Client: The target is a monooxygenase from Bacillales.

Target sequence: MSAITINAILTAKPGKEDLLLKELQAVLEPSRAEAGCVQYVLHESMEKQGVFVFYEIWKDEEALKAHVEADHYKNYREKTADLVAERQVFRLRQI

Starting binder sequence: NEEEEEEEEELSGMGPLKREVIREFKRLKRRAERLKGLVGSNEELDLLMAQAEEGVSLFMEEDSVEHFFQVDNLFSAINRILRRMEAEARR

Predicted complex (target, then binder):
Amino acid sequence: MSAITINAILTAKPGKEDLLLKELQAVLEPSRAEAGCVQYVLHESMEKQGVFVFYEIWKDEEALKAHVEADHYKNYREKTADLVAERQVFRLRQI
Amino acid sequence: NEEEEEEEEELSGMGPLKREVIREFKRLKRRAERLKGLVGSNEELDLLMAQAEEGVSLFMEEDSVEHFFQVDNLFSAINRILRRMEAEARR
């Protein structure tokens, strides 16, 4: 019922920053096209090279589940598996 | 390899997300055992592996996005420790 906010923080392996960025950019439009997607925005850190953050808003848990099961999500995870040094995902509720 | 082929056959009846989680956890377990053999035990790794095993079990019972991301975050933490141990093993 309630919207879910996602912050997904990804740190590229040294030397893989541009490759990671390319894959992160490629997943934006397919994710935004999902019926349950309210917002899907990619940010880069102004302080640390190769640190990127997805800021996402999904209508509800069902929408988020559909996203993580989608082919474009699986493809992005597969293509970035060897590019990412660190990943953290926070499921957030607005207070 | 033959171990990976057996894992694929075992997993064939699961949904794609569950298969992905099981594959990754099994790979992490094998990698953890190899590295402990090379550089010795790691208490933090052992704790995280136990938490991950419990998290994977919960995800298999209920494949909610909550459980998926909990497992995913644990796997990321485990990977960080394993990379440290790999660096130590290479010296």
């Amino acid at each position: 019922m309630s919207a879910i906010t996602i912050n997904a923080i990804l740190t590229a392996k040294p030397g893989k920053e541009d490759l990671l960025l390319k894959e992160l950019q490629a997943v934006l439009e397919p994710s935004r096209a999902e019926a349950g997607c309210v917002q899907y925005v990619l940010h880069e850190s102004m302080e640390k090279q190769g640190v990127f953050v997805f800021y996402e808003i999904w209508k509800d848990e069902e929408a988020l589940k559909a996203h993580v099961e989608a082919d474009h999500y699986k493809n992005y995870r597969e293509k970035t598996a060897d590019l990412v040094a660190e990943r953290q995902v926070f499921r957030l509720r607005q207070i | 390899n033959e171990e990976e082929e057996e894992e694929e056959e075992e997993l064939s009846g699961m949904g794609p997300l569950k298969r992905e989680v099981i594959r990754e956890f099994k790979r992490l377990k094998r990698r953890a055992e190899r590295l402990k053999g090379l550089v010795g035990s790691n208490e933090e790794l052992d704790l995280l592996m136990a938490q991950a095993e419990e998290g994977v079990s919960l995800f298999m019972e209920e494949d909610s996005v909550e459980h998926f991301f909990q497992v995913d975050n644990l796997f990321s933490a485990i990977n960080r420790i394993l990379r440290r141990m790999e660096a130590e093993a290479r010296r």

Consultant: All structures and binding outcomes here are model predictions, and experiments might show something different.

Client: What happens in the trial with L17→Q/V65→M/F69→L in the binder?

Consultant: Predicted binding is greatly reduced. In the starting design, binder L17 lies against target V68 and E69, binder V65 against target E61, L64 and K65, and binder F69 against target L64, V68, V89 and R91. The variant has no reliable placement. Disturbing this largely hydrophobic patch is a plausible cause, though no single substitution can be blamed.

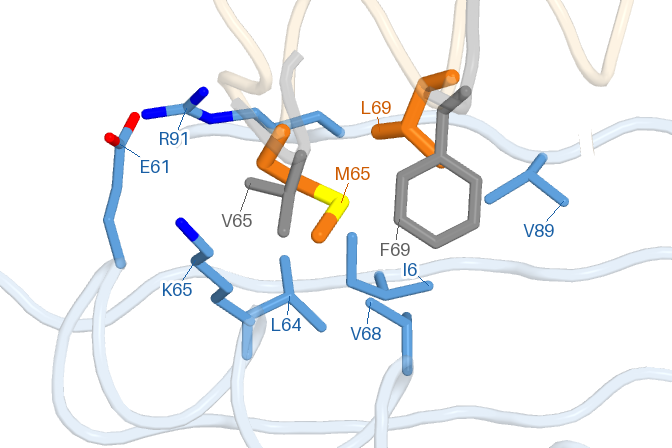
V65→M and F69→L near target L64, V68, V89 and R91, with old side chains gray, new ones orange and target residues blue. The close-ups each come from a single predicted structure, whose polar contacts are dashed; a bond that most other predictions lack is treated as absent in the text.

Client: And D63→E?

Consultant: Predicted binding is essentially unchanged. Binder loop residue D63 forms a salt bridge with target K65 but also sits near the like-charged target E69. The longer glutamate holds no lasting contact, so losing an attraction and a repulsion may cancel out. The starting design remains the reference, the best so far.

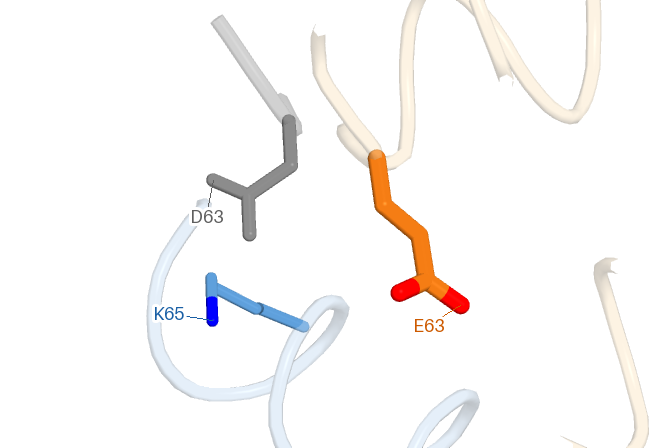
D63→E beside target K65.

Client: How does V65→P/N73→S fare?

Consultant: The calculation disfavors it. Both positions are in binder helix 4, where V65 rests on a target helix and N73 hydrogen-bonds to the strand backbone at target V89. No trustworthy pose emerges. Proline may alter the packing, and serine may be too short for that bond.

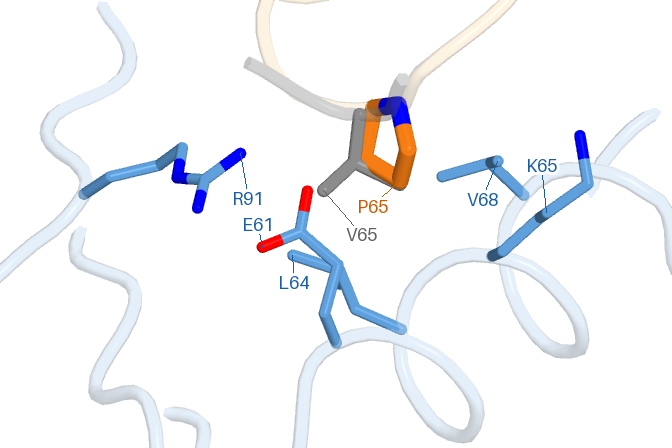
V65→P with target E61, L64, K65, V68 and R91.

Client: What about P16→E/S64→H/D72→Y?

Consultant: Predicted binding is reduced, and the pose is uncertain. Binder P16 and S64 only graze target K74 and E61, respectively, whereas binder D72 forms a salt bridge with target R77. Tyrosine cannot supply that charge, which may contribute.

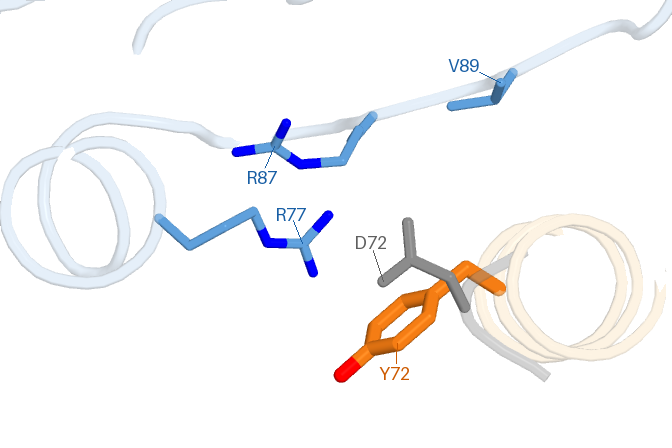
D72→Y with target R77, R87 and V89.

Client: What does L17→G/E20→R/D72→V do?

Consultant: It is strongly disfavored by the calculation, with no dependable pose. Glycine removes the side chain of binder L17 and tends to destabilize helices, while valine cannot pair with target R77. Binder E20 has no stable contact in this reference, and its share is unclear.

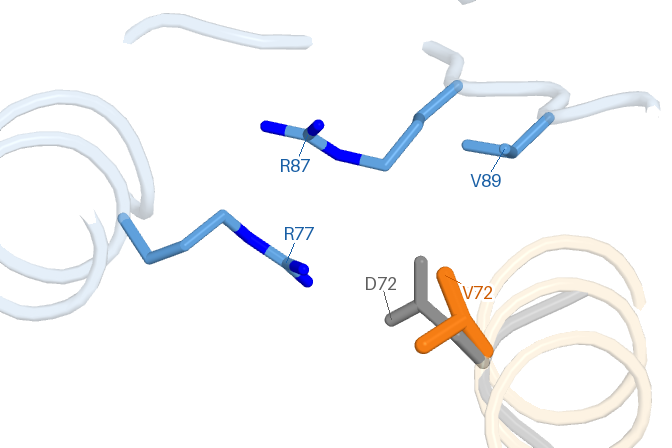
D72→V, overlaid on the earlier pose, with target R77, R87 and V89.

Client: And E24→T/R27→K/S76→A?

Consultant: Predicted binding is greatly improved. Binder K27, in helix 2, makes a salt bridge with target D82 that the arginine did not. Binder position 76 trades a hydrogen bond to the backbone of target R87 for packing against target E86, and position 24 stays out of contact.

Elsewhere, binder P16 settles against target K74, and binder L17 against target Y73 and K74, while some contacts go, including the bridge from binder D63. Helix 2 seems better seated, though the credit cannot be divided. This becomes the reference.

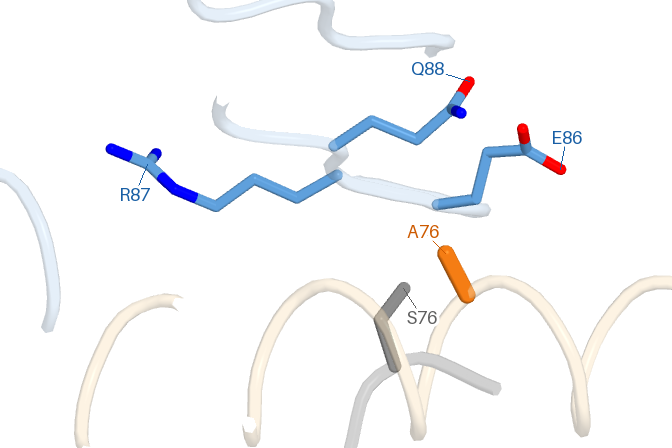
S76→A with target E86, R87 and Q88.

Client: What comes of E66→R/D72→P/R83→Q?

Consultant: Predicted binding is sharply reduced. In the new reference, binder E66, D72 and R83 form salt bridges with target R91, R77 and E86, respectively. The variant gives up all these charge matches and puts proline inside helix 4, either of which could explain why it finds no convincing pose.

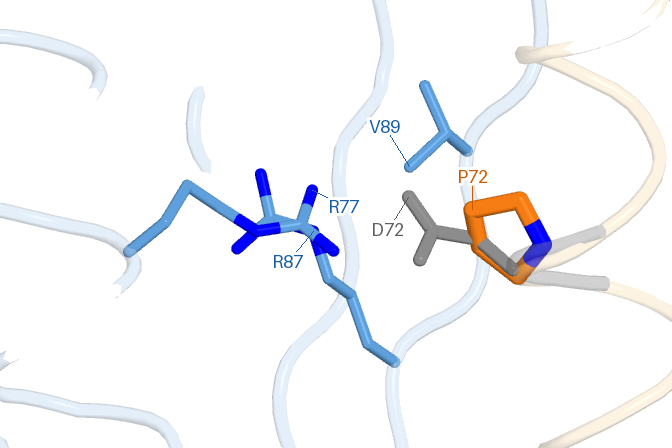
D72→P, overlaid on the earlier pose, with target R77, R87 and V89.

Client: How about E20→I alone?

Consultant: The calculation strongly disfavors it. Binder E20 now lies along target R77 and pairs with its charge, while isoleucine keeps no stable contact. Binder F68 also loses its packing on target R77, and binder D72 on target V89. The glutamate may help hold the arginine where other residues can use it.

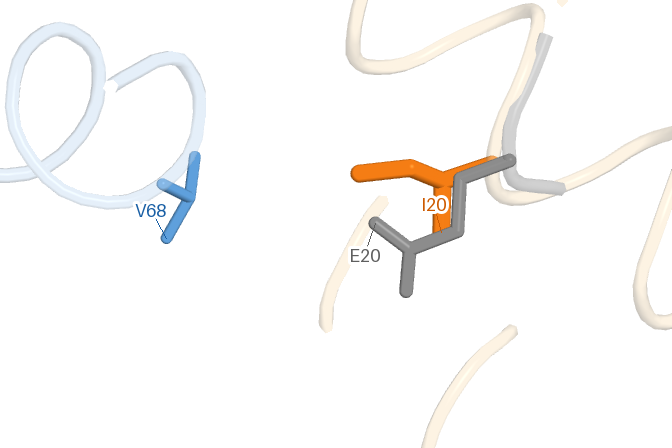
E20→I, with the old binder overlaid on the new pose and target V68 drawn.

Client: And E20→R/F69→R?

Consultant: Predicted binding is again greatly reduced, and the placement is unreliable. An arginine at binder position 20 would probably repel target R77. Another replaces the ring of binder F69, bringing charge to hydrophobic target L64, V68 and V89, close to the positive R91.

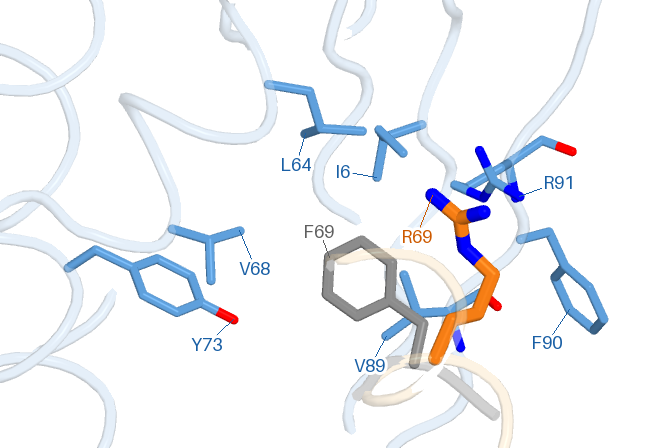
F69→R, overlaid on the earlier pose, with target L64, V68, V89 and R91.

Client: What does N79→A give?

Consultant: Predicted binding is improved. Both side chains merely brush target A85, but binder E20 gains packing on target A81, and binder D72 on target R87. Alanine suits helices better than asparagine, so it may help indirectly by steadying helix 4. It is carried into the reference.

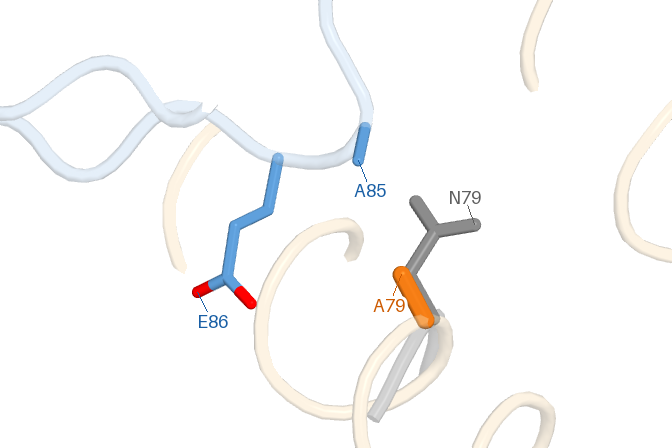
N79→A with target A85 and E86.

Client: What about F69→M/A76→K/R80→A?

Consultant: This combination is heavily disfavored by the calculation and yields no credible pose. It removes the aromatic ring that binder F69 sets against target V89 and R91, and the salt bridge from binder R80 to target E86. Lysine may also be too bulky where binder A76 skims the target strand.

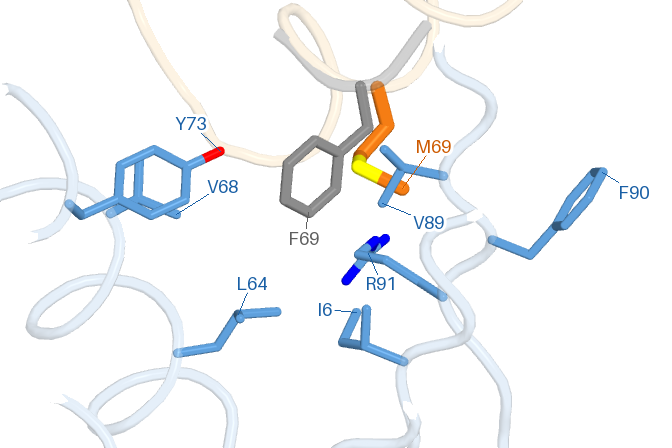
F69→M, overlaid on the earlier pose, with target L64, V68, V89 and R91.

Client: And K26→R/E43→P?

Consultant: Predicted binding is much reduced. Neither binder position touches the target consistently, before or after, so direct contacts do not explain it. Binder P16 and L17 lose their packing on target K74, and L17 on Y73, while binder D63 regains target K65. Proline in helix 3 might shift the binder's shape.

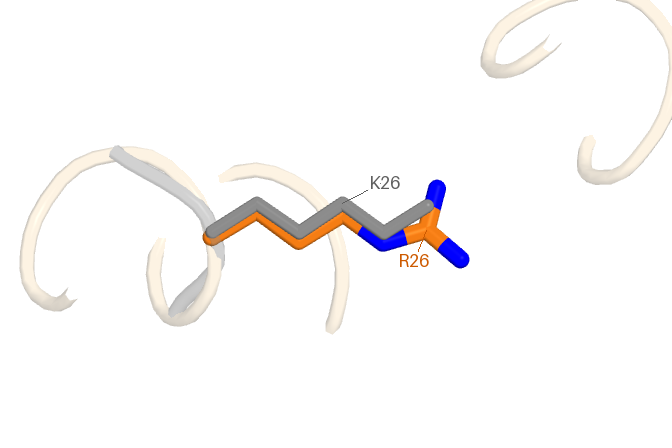
K26→R, with the old binder overlaid on the new pose and no target residue close enough to draw.

Client: How does L17→D/F68→E turn out?

Consultant: The calculation disfavors it by a wide margin, leaving the pose unresolved. Binder L17 covers target Y73, K74 and R77, and binder F68 covers target V68, Y73 and R77. Despite the positive charges nearby, acids are probably poor replacements for nonpolar groups packed against a tyrosine ring.

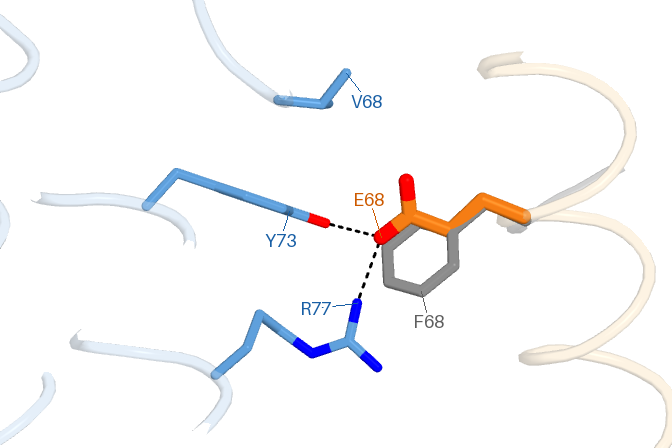
F68→E with target V68, Y73 and R77.

Client: What about F68→H/R80→Q/R83→Q?

Consultant: Predicted binding is greatly reduced, with no well-defined pose. Histidine offers a smaller, more polar ring than binder F68, and neutral glutamines cannot reproduce the salt bridges from binder R80 and R83 to target E86. Either loss could matter.

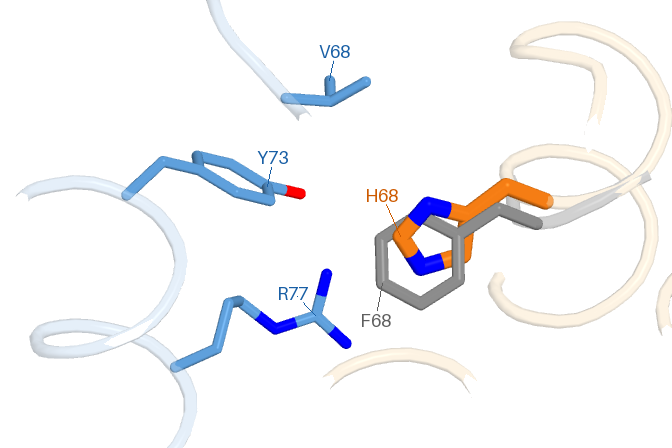
F68→H with target V68, Y73 and R77.

Client: And P16→L?

Consultant: It is strongly disfavored by the calculation. Leucine still touches target K74, but binder L17 moves from target Y73 and R77 toward V68, and binder E20 stops packing on target R77. New contacts, such as binder M14 with target K65, apparently do not compensate. The compact proline may help position helix 2.

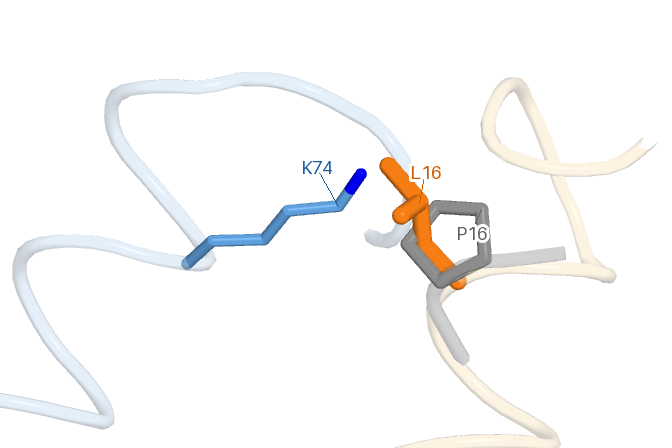
P16→L beside target K74, with the old binder overlaid on the new pose.

Client: What happens with E20→D/D72→S/A76→E?

Consultant: Predicted binding is substantially reduced. Binder positions 20 and 72 both lose their salt bridges to target R77 and keep no lasting contact. The new binder E76 pairs with R77 instead and lies against target R87, but binder L17 leaves target Y73, K74 and R77. Where the acids sit, and how far they reach, seems to matter.

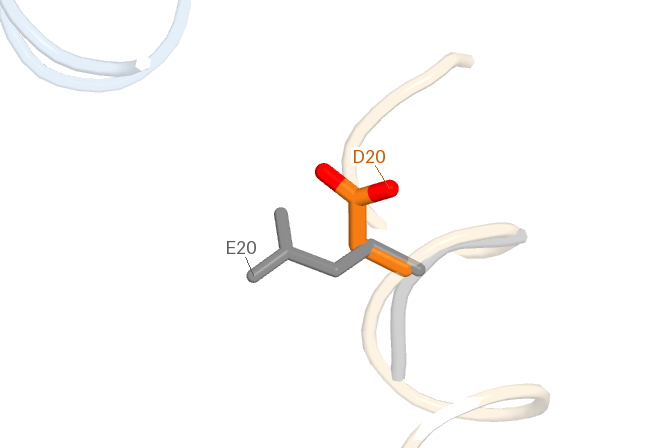
E20→D, with the old binder overlaid on the new pose and no target residue close enough to draw.

Client: And N1→S/F59→Y?

Consultant: The calculation favors it. Neither the binder's first residue nor position 59 in helix 3 has a stable target contact, before or after, so the contacts leave the gain unexplained. Both substitutions join the reference.

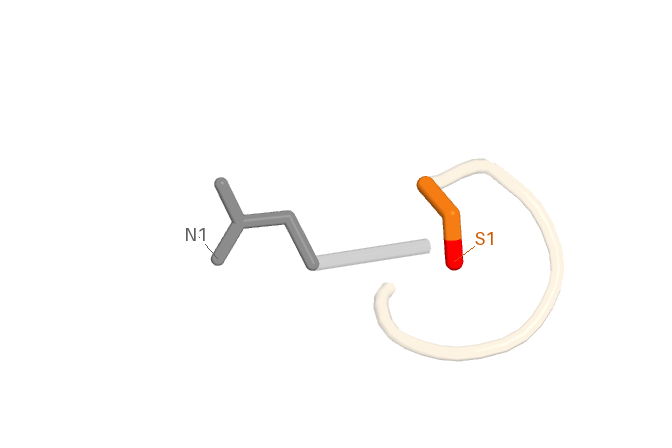
N1→S, with the old binder overlaid on the new pose and no target residue close enough to draw.

Client: What does R83→F do?

Consultant: Predicted binding is greatly reduced. Binder R83 forms a salt bridge with target E86, whereas phenylalanine rests against target K13. Binder P16 also loses target K74, and binder L17 loses target Y73 and R77. The charge pair may help fix the whole binder's orientation.

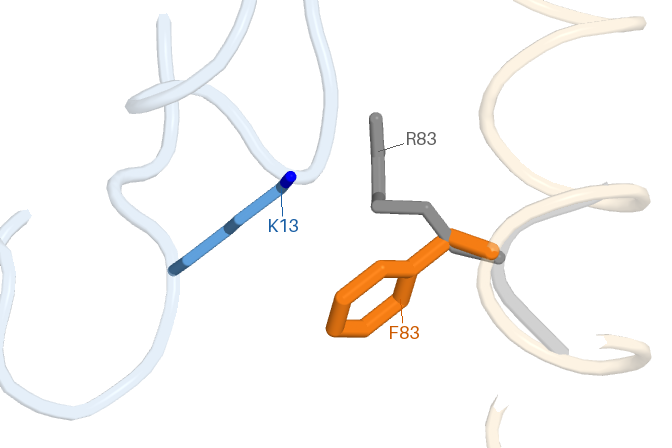
R83→F beside target K13, with the old binder overlaid on the new pose.

Client: Which design is best overall?

Consultant: The one carrying N1→S/E24→T/R27→K/F59→Y/S76→A/N79→A. Its predicted binding is greatly improved over the start, and its interface is modelled with confidence.

Final binder sequence: SEEEEEEEEELSGMGPLKREVIRTFKKLKRRAERLKGLVGSNEELDLLMAQAEEGVSLYMEEDSVEHFFQVDNLFAAIARILRRMEAEARR

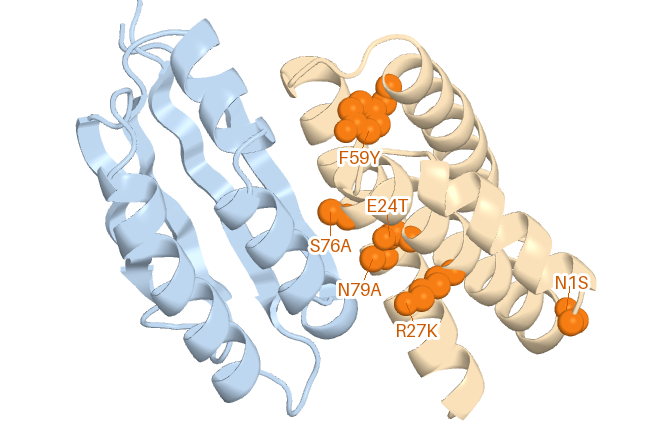
The final complex, with the target pale blue, the binder pale orange and side chains that differ from the start as orange spheres.

Client: So what does this target want from a binder?

Consultant: The predictions favor a hydrophobic center bordered by matched charges, supplied by binder helices 2 and 4. Binder L17, V65, F68 and F69 provide aliphatic and aromatic packing across target L64, V68, Y73 and V89. Binder acids E20 and D72 meet target R77, and E66 meets R91. Binder bases R80 and R83 meet target E86, and K27 meets D82. Binder N73 hydrogen-bonds to the backbone of target V89, and the favored designs have small alanines at binder positions 76 and 79.

Single substitutions support keeping binder P16, E20 and R83 and choosing A79, while the other preferences are inferred from combinations and contacts. The predictions argue against polar groups in the hydrophobic center, removing or reversing those paired charges, adding prolines to helices, and substitutions that draw binder L17 away from target Y73.